# Mutating a nanobody against a helix-hairpin-helix protein

The target is a helix-hairpin-helix domain-containing protein from Usitatibacter palustris, possibly a single domain of it: MDETPKELFMRTLKVEPSIAGELEAAGFTCLDEVAYVPQDELLEVANVPEAQLLELRRMARIYLLSAESGDSSGMPDV

The starting binder is a nanobody (VHH), numbered sequentially rather than by an antibody scheme: DVQLQESGGGLVQAGGSLRLSCAASGSILSLNVVGWWRQAPGKEREFVARIFNGRRTRLADSVKGRFTISIDSAENTLALQMNRLKPEDTAVYYCFAYRGGDYWGQGTQVTVSS

Predicted complex (target, then binder):
């Protein structure tokens, strides 16, 4: 009924289904976990380059900070 | 540098309550994110609850209706009130903060017996 983690990551992080699928397969259920789990847990995600995982973390942090302000201007739709 | 220290963990029977506190070395209201995470044996650390800029709260679905997160500005502490505890809530609970960097406490053990 509600949005799956994969769907959430595709919508908010603008990632391809394969990358969102790897996050979901690794047990990530929400943006808070992408943004703030210890780095070694983030980097265990299979089949995604480390640099890309760190960029996704940065995007998740920006998204959450913008969503809490009620203004998404700090995270343009790119 | 933010230093975080948890307290209030312990052993409690299922259905019981426990209140965790986290003391911060600087003003807790100046932190962009403060929150609680937990890690059960053999599992990855999972999100429990957070407060953004001292205002907006979010709780994980598994604890909604049972846990409450709050800031006591007079005591400069973050609190987690845990009610109707279940054995699956057994974990080490970590205080977390973000302000330009990630800060974690050392954790406090919560054990819920049936």
């Amino acid at each position: 009924m509600d949005e799956t983690p994969k769907e959430l990551f595709m919508r908010t992080l603008k990632v391809e289904p394969s990358i969102a699928g790897e996050l979901e397969a690794a047990g990530f259920t929400c943006l808070d976990e992408v943004a703030y789990v210890p780095q070694d847990e983030l980097l265990e995600v299979a089949n995604v380059p480390e640099a890309q995982l760190l960029e996704l973390r940065r995007m998740a942090r920006i998204y959450l900070l913008s969503a809490e302000s009620g203004d998404s201007s700090g995270m343009p739709d790119v | 540098d933010v230093q975080l220290q948890e307290s209030g963990g312990g052993l409690v029977q299922a259905g019981g309550s426990l209140r965790l506190s986290c003391a911060a070395s600087g003003s807790i209201l100046s932190l962009n994110v403060v929150g609680w995470w937990r890690q059960a044996p053999g599992k990855e650390r999972e999100f429990v609850a957070r407060i953004f800029n001292g205002r907006r709260t979010r709780l994980a679905d598994s604890v909604k209706g049972r846990f409450t997160i709050s800031i006591d500005s007079a005591e400069n502490t973050l609190a987690l009130q845990m009610n109707r505890l279940k054995p699956e809530d057994t974990a080490v609970y970590y205080c977390f903060a973000y302000r330009g960097g990630d800060y974690w406490g050392q954790g406090t053990q919560v054990t819920v017996s049936s």

The target site is mostly helical. It offers acidic residues (including Asp32, Glu33, Glu41 and Glu68), basic ones (Arg57 and Arg61) and nonpolar surface (including Tyr36, Val37, Pro38 and Leu64).

Every structure and binding effect here comes from a prediction model's assessment of the interface, with nothing measured. All mutations are in the nanobody, and each design is compared with the baseline, the best design so far. The first baseline is the starting nanobody, which the model cannot place reliably.

## Arg56Tyr

Arg56Tyr leaves predicted binding essentially unchanged. An aromatic ring replaces a positive charge in CDR2, but neither version docks convincingly, so there are no contacts to compare. Arg56 stays.

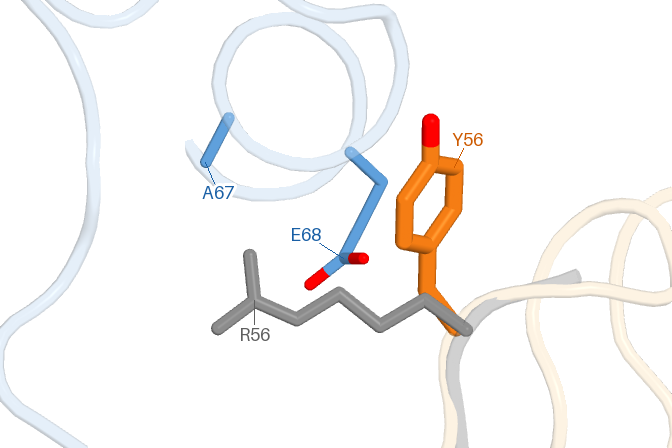
Arg56Tyr near target Ala67 and Glu68, with the old side chain gray, the new one orange and target residues blue. The close-ups each come from a single predicted structure, whose polar contacts are dashed; a bond that most other predictions lack is treated as absent in the text.

## Val33Ile

Val33Ile is disfavored by the calculation. It adds one carbon to a branched CDR1 side chain. With placement still uncertain, no contact explains the decline, and the baseline keeps valine.

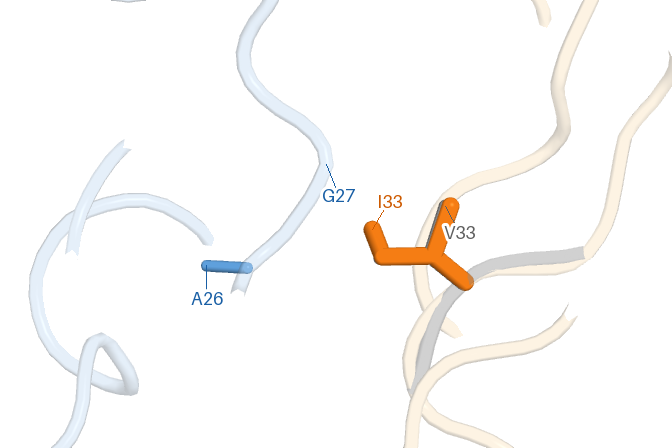
Val33Ile near target Ala26 and Gly27, with the old binder laid onto the new pose.

## Arg56Gly/Tyr98Lys

Predicted binding is reduced by Arg56Gly/Tyr98Lys. CDR2 loses a side chain, and CDR3 trades a ring for a flexible, charged group. The binding mode remains unresolved, and both mutations are dropped.

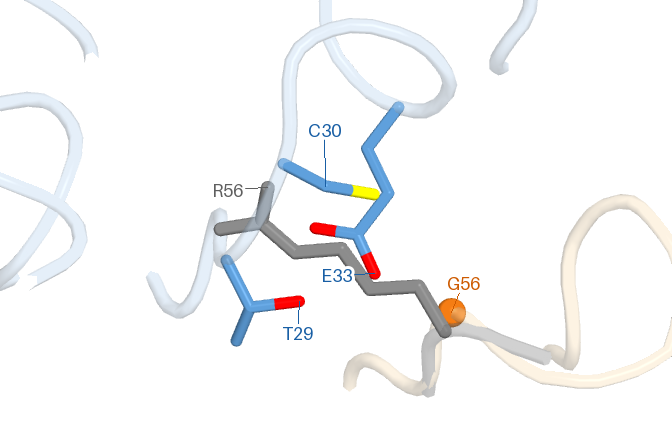
Arg56Gly with target Thr29, Cys30 and Glu33, the old binder laid onto the new pose.

## Asn32Lys/Val33Leu

Asn32Lys/Val33Leu is predicted to be damaging. It adds charge and bulk to CDR1, but yields no trustworthy complex from which to read a cause. The starting sequence remains the baseline.

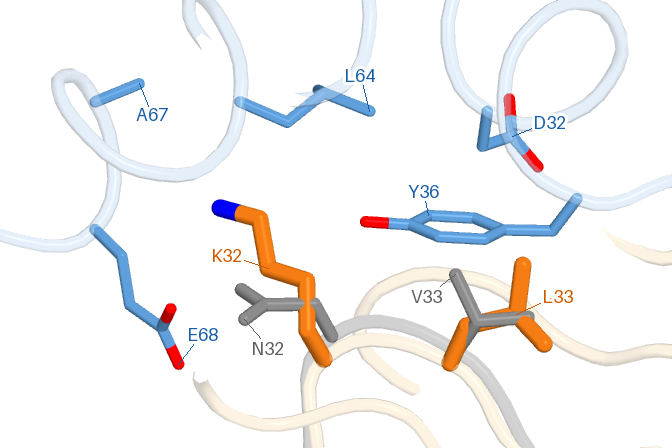
Asn32Lys/Val33Leu with target Asp32, Tyr36 and Glu68, the old binder laid onto the new pose.

## Phe52Asn/Thr57Val

The calculation favors Phe52Asn/Thr57Val, which becomes the baseline. A defined complex now appears. In CDR2, Asn52 rests against target Glu68, while Val57 makes no lasting contact. A small polar amide plausibly suits this acidic neighbor better than a phenyl ring, although the pair does not separate the two contributions.

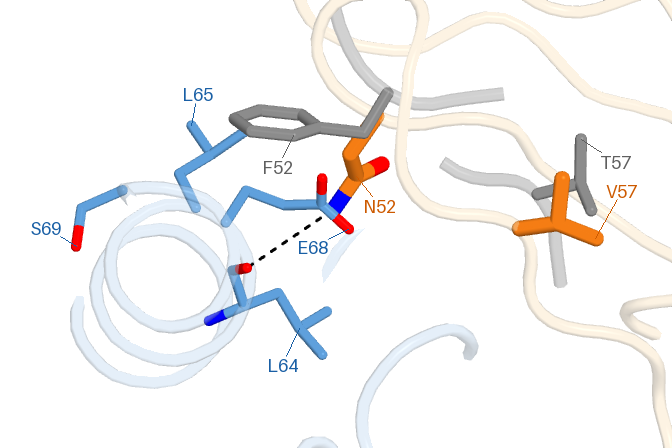
Phe52Asn/Thr57Val with target Leu64, Leu65, Glu68 and Ser69.

## Arg56Asn/Asp102Gln

Predicted binding falls sharply with Arg56Asn/Asp102Gln. In the baseline, Arg56 hydrogen-bonds to the backbone of target Ala67 and lies against Glu68, while Asp102 in CDR3 forms a salt bridge with target Arg61. Neutral amides remove both charges, and the model can no longer settle on a placement. Either loss could matter, and neither mutation is kept.

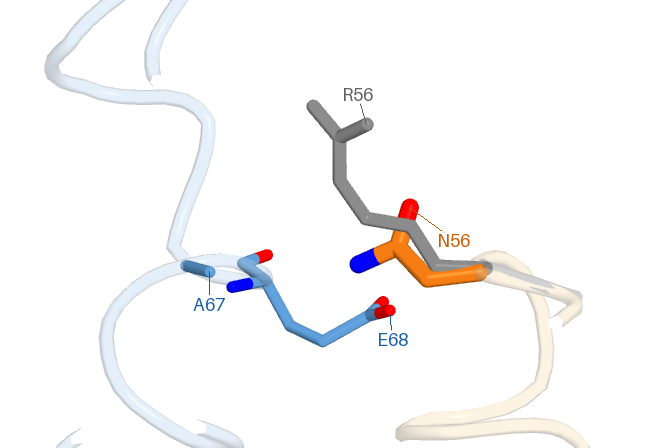
Arg56Asn near target Ala67 and Glu68, with the variant laid onto the earlier pose.

## Val33His/Phe96Tyr

Val33His/Phe96Tyr is strongly disfavored by the calculation. Val33 and the CDR3 residue Phe96 both press against target Tyr36, and after the change the docking becomes unreliable. Both replacements bring polar groups to a nonpolar contact, where they may lack hydrogen-bond partners. The baseline stands.

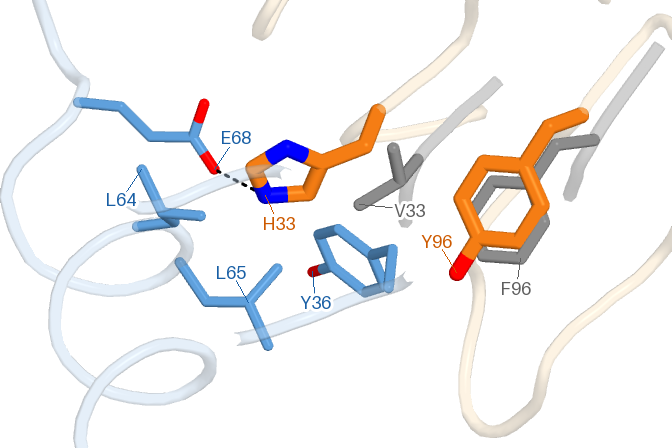
Val33His/Phe96Tyr with target Tyr36, Leu64, Leu65 and Glu68.

## Arg50Val/Asp102Val

Arg50Val/Asp102Val is predicted to be severely damaging and is discarded. Arg50 in CDR2 forms salt bridges with target Asp32 and Glu68, and Asp102 pairs with target Arg61. Short, uncharged valines can do neither job, which probably explains why the defined complex disappears.

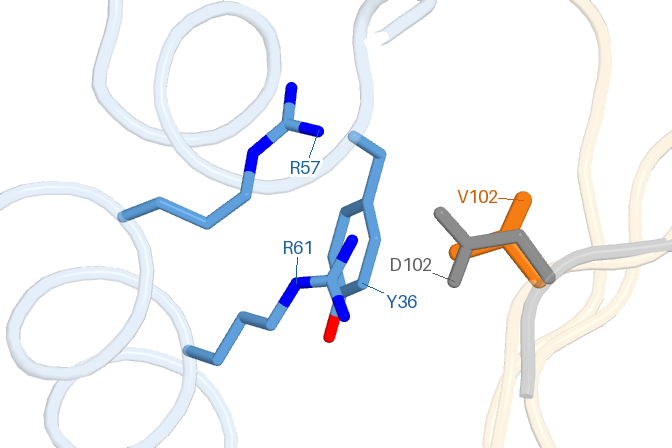
Asp102Val with target Tyr36, Arg57 and Arg61, the variant laid onto the earlier pose.

## Arg56Ser/Tyr98Met

With Arg56Ser/Tyr98Met, predicted binding is reduced. Serine lacks arginine's reach toward target Ala67 and Glu68, and methionine removes a ring that lay against target Tyr36. The placement turns uncertain, perhaps for either reason, and the original residues stay.

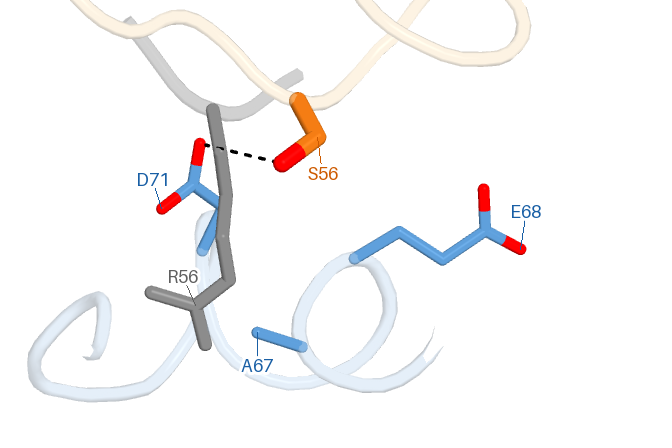
Arg56Ser near target Ala67, Glu68 and Asp71.

## Asn52Phe/Asp102Glu

The calculation heavily disfavors Asn52Phe/Asp102Glu. The bulky ring returns at position 52, which faces target Glu68, and the acid that paired with target Arg61 grows by one carbon. No dependable complex forms despite the conserved charge, but this does not show that glutamate is at fault. Both mutations are dropped.

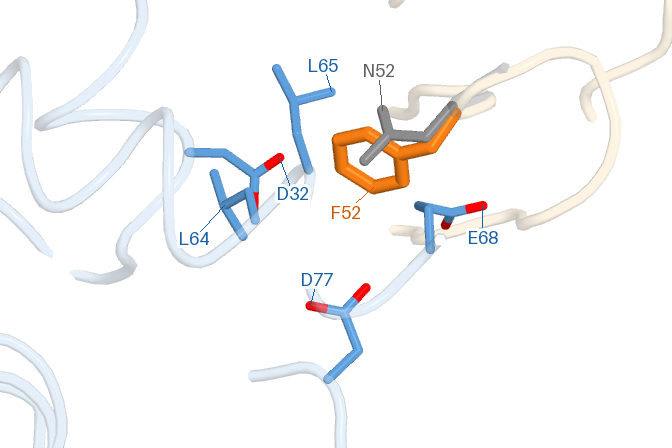
Asn52Phe with target Leu64, Leu65 and Glu68, the variant laid onto the earlier pose.

## Val33Ile/Arg55Glu

Predicted binding is improved by Val33Ile/Arg55Glu, the new baseline. Ile33 keeps valine's contact with target Tyr36 and also reaches Leu65. In CDR2, Glu55 gives up arginine's hydrogen bond to the backbone of target Glu68 and has no persistent partner. Nearby, Arg50 now lies closely against target Asp32.

Fuller nonpolar packing may contribute, but the credit belongs to the pair. Val33Ile alone is disfavored in the poorly placed starting nanobody, so its effect may depend on the surrounding sequence.

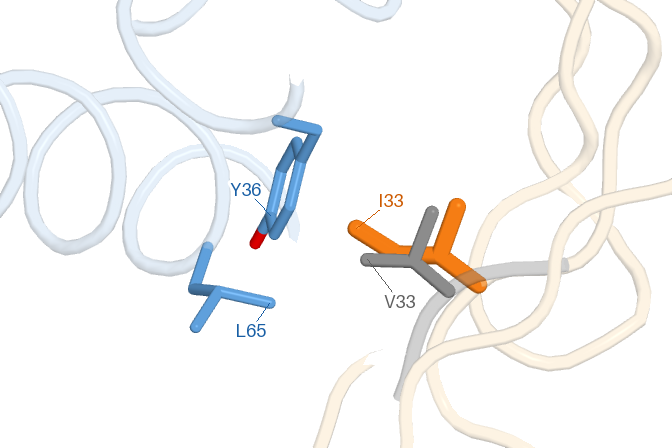
Val33Ile beside target Tyr36 and Leu65.

## Arg50Tyr/Arg56Asn

Arg50Tyr/Arg56Asn is predicted to be damaging, so both arginines stay. Tyr50 still touches target Asp32, but a hydrogen bond replaces the salt bridge. Asn56 remains against target Glu68, without arginine's salt bridge to it or hydrogen bond to the Ala67 backbone. Framework Trp37 also loses contact with target Asp32, Glu33 and Val37. Neutral polar groups seem able to preserve a complex here while serving the acidic patch less well.

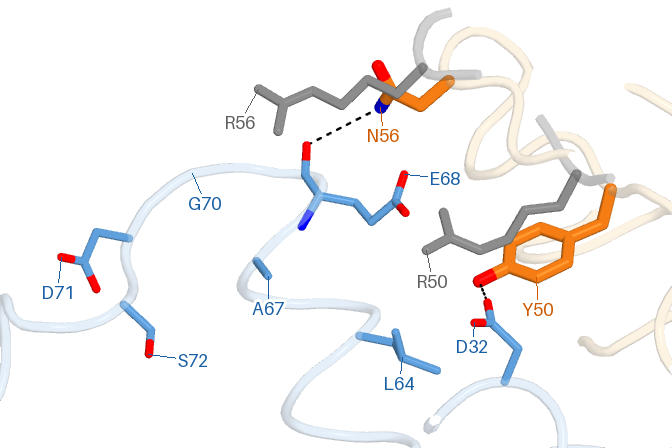
Arg50Tyr/Arg56Asn with target Asp32, Ala67 and Glu68.

## Arg58Gln/Tyr98Lys

Predicted binding is greatly reduced by Arg58Gln/Tyr98Lys. Glutamine removes a CDR2 salt bridge to target Asp32, while lysine puts a charge where a ring met target Tyr36. The model loses confidence in the placement, and the baseline is retained.

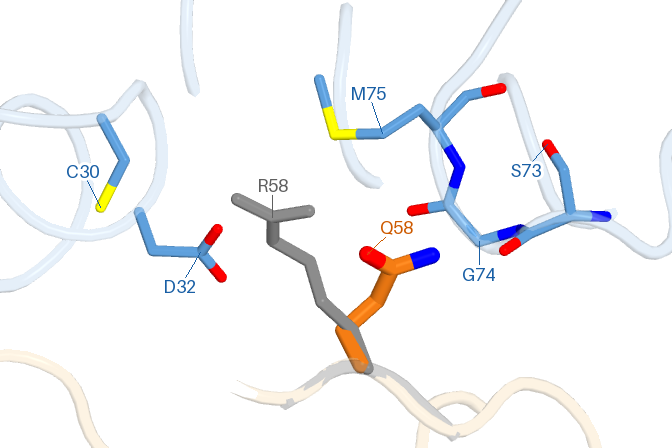
Arg58Gln with target Cys30 and Asp32, the variant laid onto the earlier pose.

## Arg58His/Arg99Ser

Arg58His/Arg99Ser is favored by the calculation and carried forward. Position 58 switches partners: in place of arginine's salt bridge to target Asp32, histidine lies against Glu68 and hydrogen-bonds to it. Position 99 in CDR3 has no consistent contact before or after. The new hydrogen bond is a plausible source of the gain, though Ser99 could act indirectly. The salt bridge at position 58 appears replaceable.

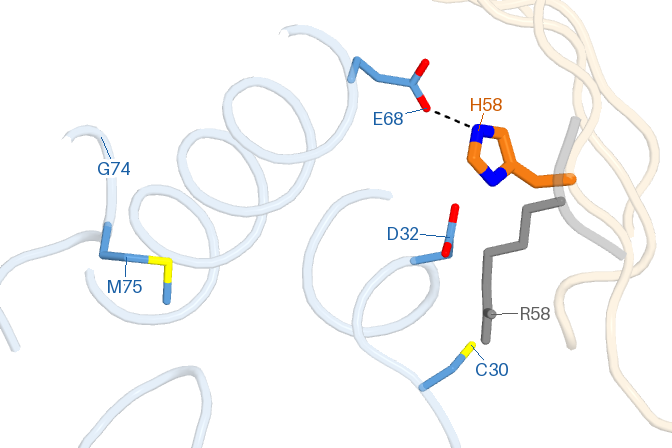
Arg58His with target Cys30, Asp32 and Glu68.

## Asn32Val

Asn32Val is predicted to be advantageous and joins the baseline. Neither side chain maintains contact with the target, so the contacts leave the gain unexplained. An effect on the shape of CDR1, next to Ile33, is one possibility.

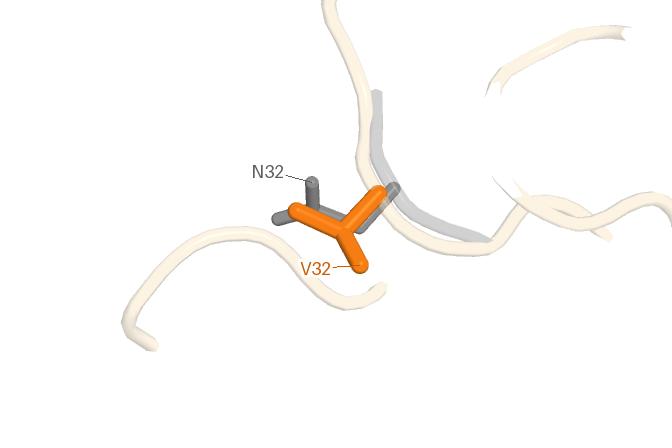
Asn32Val, with no target residue close enough to be drawn.

## Asn52Phe

On its own, Asn52Phe greatly reduces predicted binding. Phenylalanine keeps the contact with target Glu68 and adds one with Leu65. However, two hydrogen bonds vanish: His58 to target Glu68, and framework Gln39 to target Glu41. The larger ring may shift the nanobody enough to disturb both. Asn52 stays, and this isolated reversal supports its role in the earlier gain from Phe52Asn/Thr57Val.

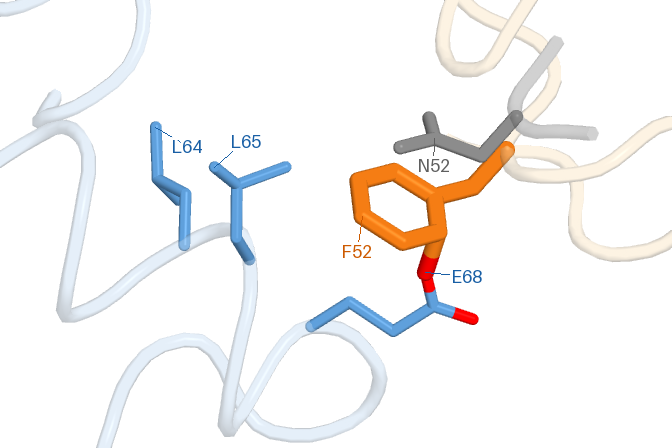
Asn52Phe beside target Leu64, Leu65 and Glu68.

## Arg50Thr

Arg50Thr is strongly disfavored by the calculation and is not kept. The salt bridges to target Asp32 and Glu68 go, along with any reliable docking. Charge and reach probably both matter: the designs with short threonine or valine here lose their placement, whereas the one with tyrosine still reaches Asp32 and declines less.

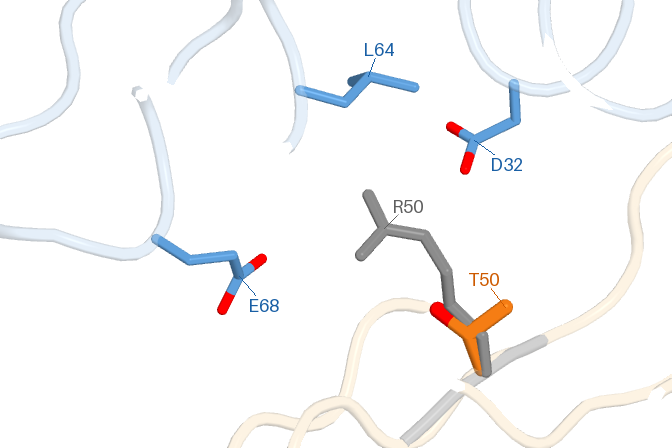
Arg50Thr with target Asp32, Leu64 and Glu68, the variant laid onto the earlier pose.

## What the predictions favor at this site

The best design overall carries Asn32Val/Val33Ile/Phe52Asn/Arg55Glu/Thr57Val/Arg58His/Arg99Ser. Its predicted binding is far better than that of the start, and its interface is modelled with confidence.

The final sequence is: DVQLQESGGGLVQAGGSLRLSCAASGSILSLVIVGWWRQAPGKEREFVARINNGERVHLADSVKGRFTISIDSAENTLALQMNRLKPEDTAVYYCFAYSGGDYWGQGTQVTVSS

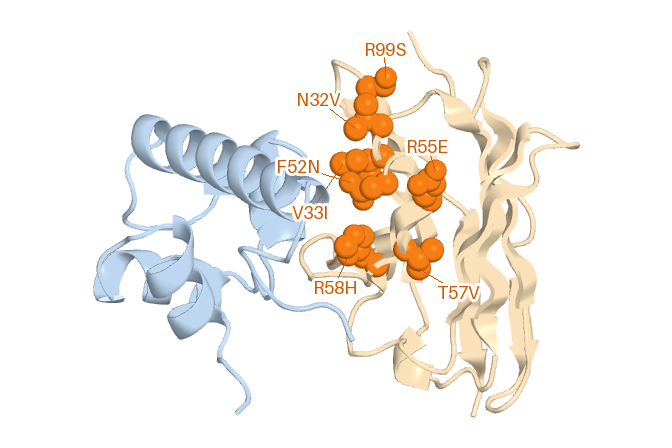
The final complex, with the target pale blue, the nanobody pale orange and side chains that differ from the start as orange spheres.

Against target Asp32 and Glu68, the predictions favor long, positive side chains supported by compact polar ones. Nanobody Arg50 bridges both acids, Arg56 pairs with Glu68 and bonds to the Ala67 backbone, and Asn52 and His58 sit against Glu68. Single mutations give the firmest evidence for Arg50 and Asn52.

Target Tyr36 appears to suit nonpolar and aromatic partners, supplied by nanobody Ile33, Phe96 and Tyr98, while target Arg61 pairs with Asp102. These preferences rest mainly on double mutations and are less certain. Val32 is favored without touching the target.

The framework also carries much of the modelled interface, although none of it is mutated here. Trp37 and Phe47 cover the area around target Asp32 and Glu33, Arg45 and Trp104 meet target Pro38, and Gln39 hydrogen-bonds to target Glu41. Nanobody Glu44 sits near target Glu41 and Glu44, a possible repulsion that remains untested.

Above all, the predictions argue against a short, neutral side chain at nanobody position 50 and a bulky phenylalanine at 52. More tentatively, they discourage removing the charges at 56 and 102, adding polarity at 33 and 96, or losing the ring at 98.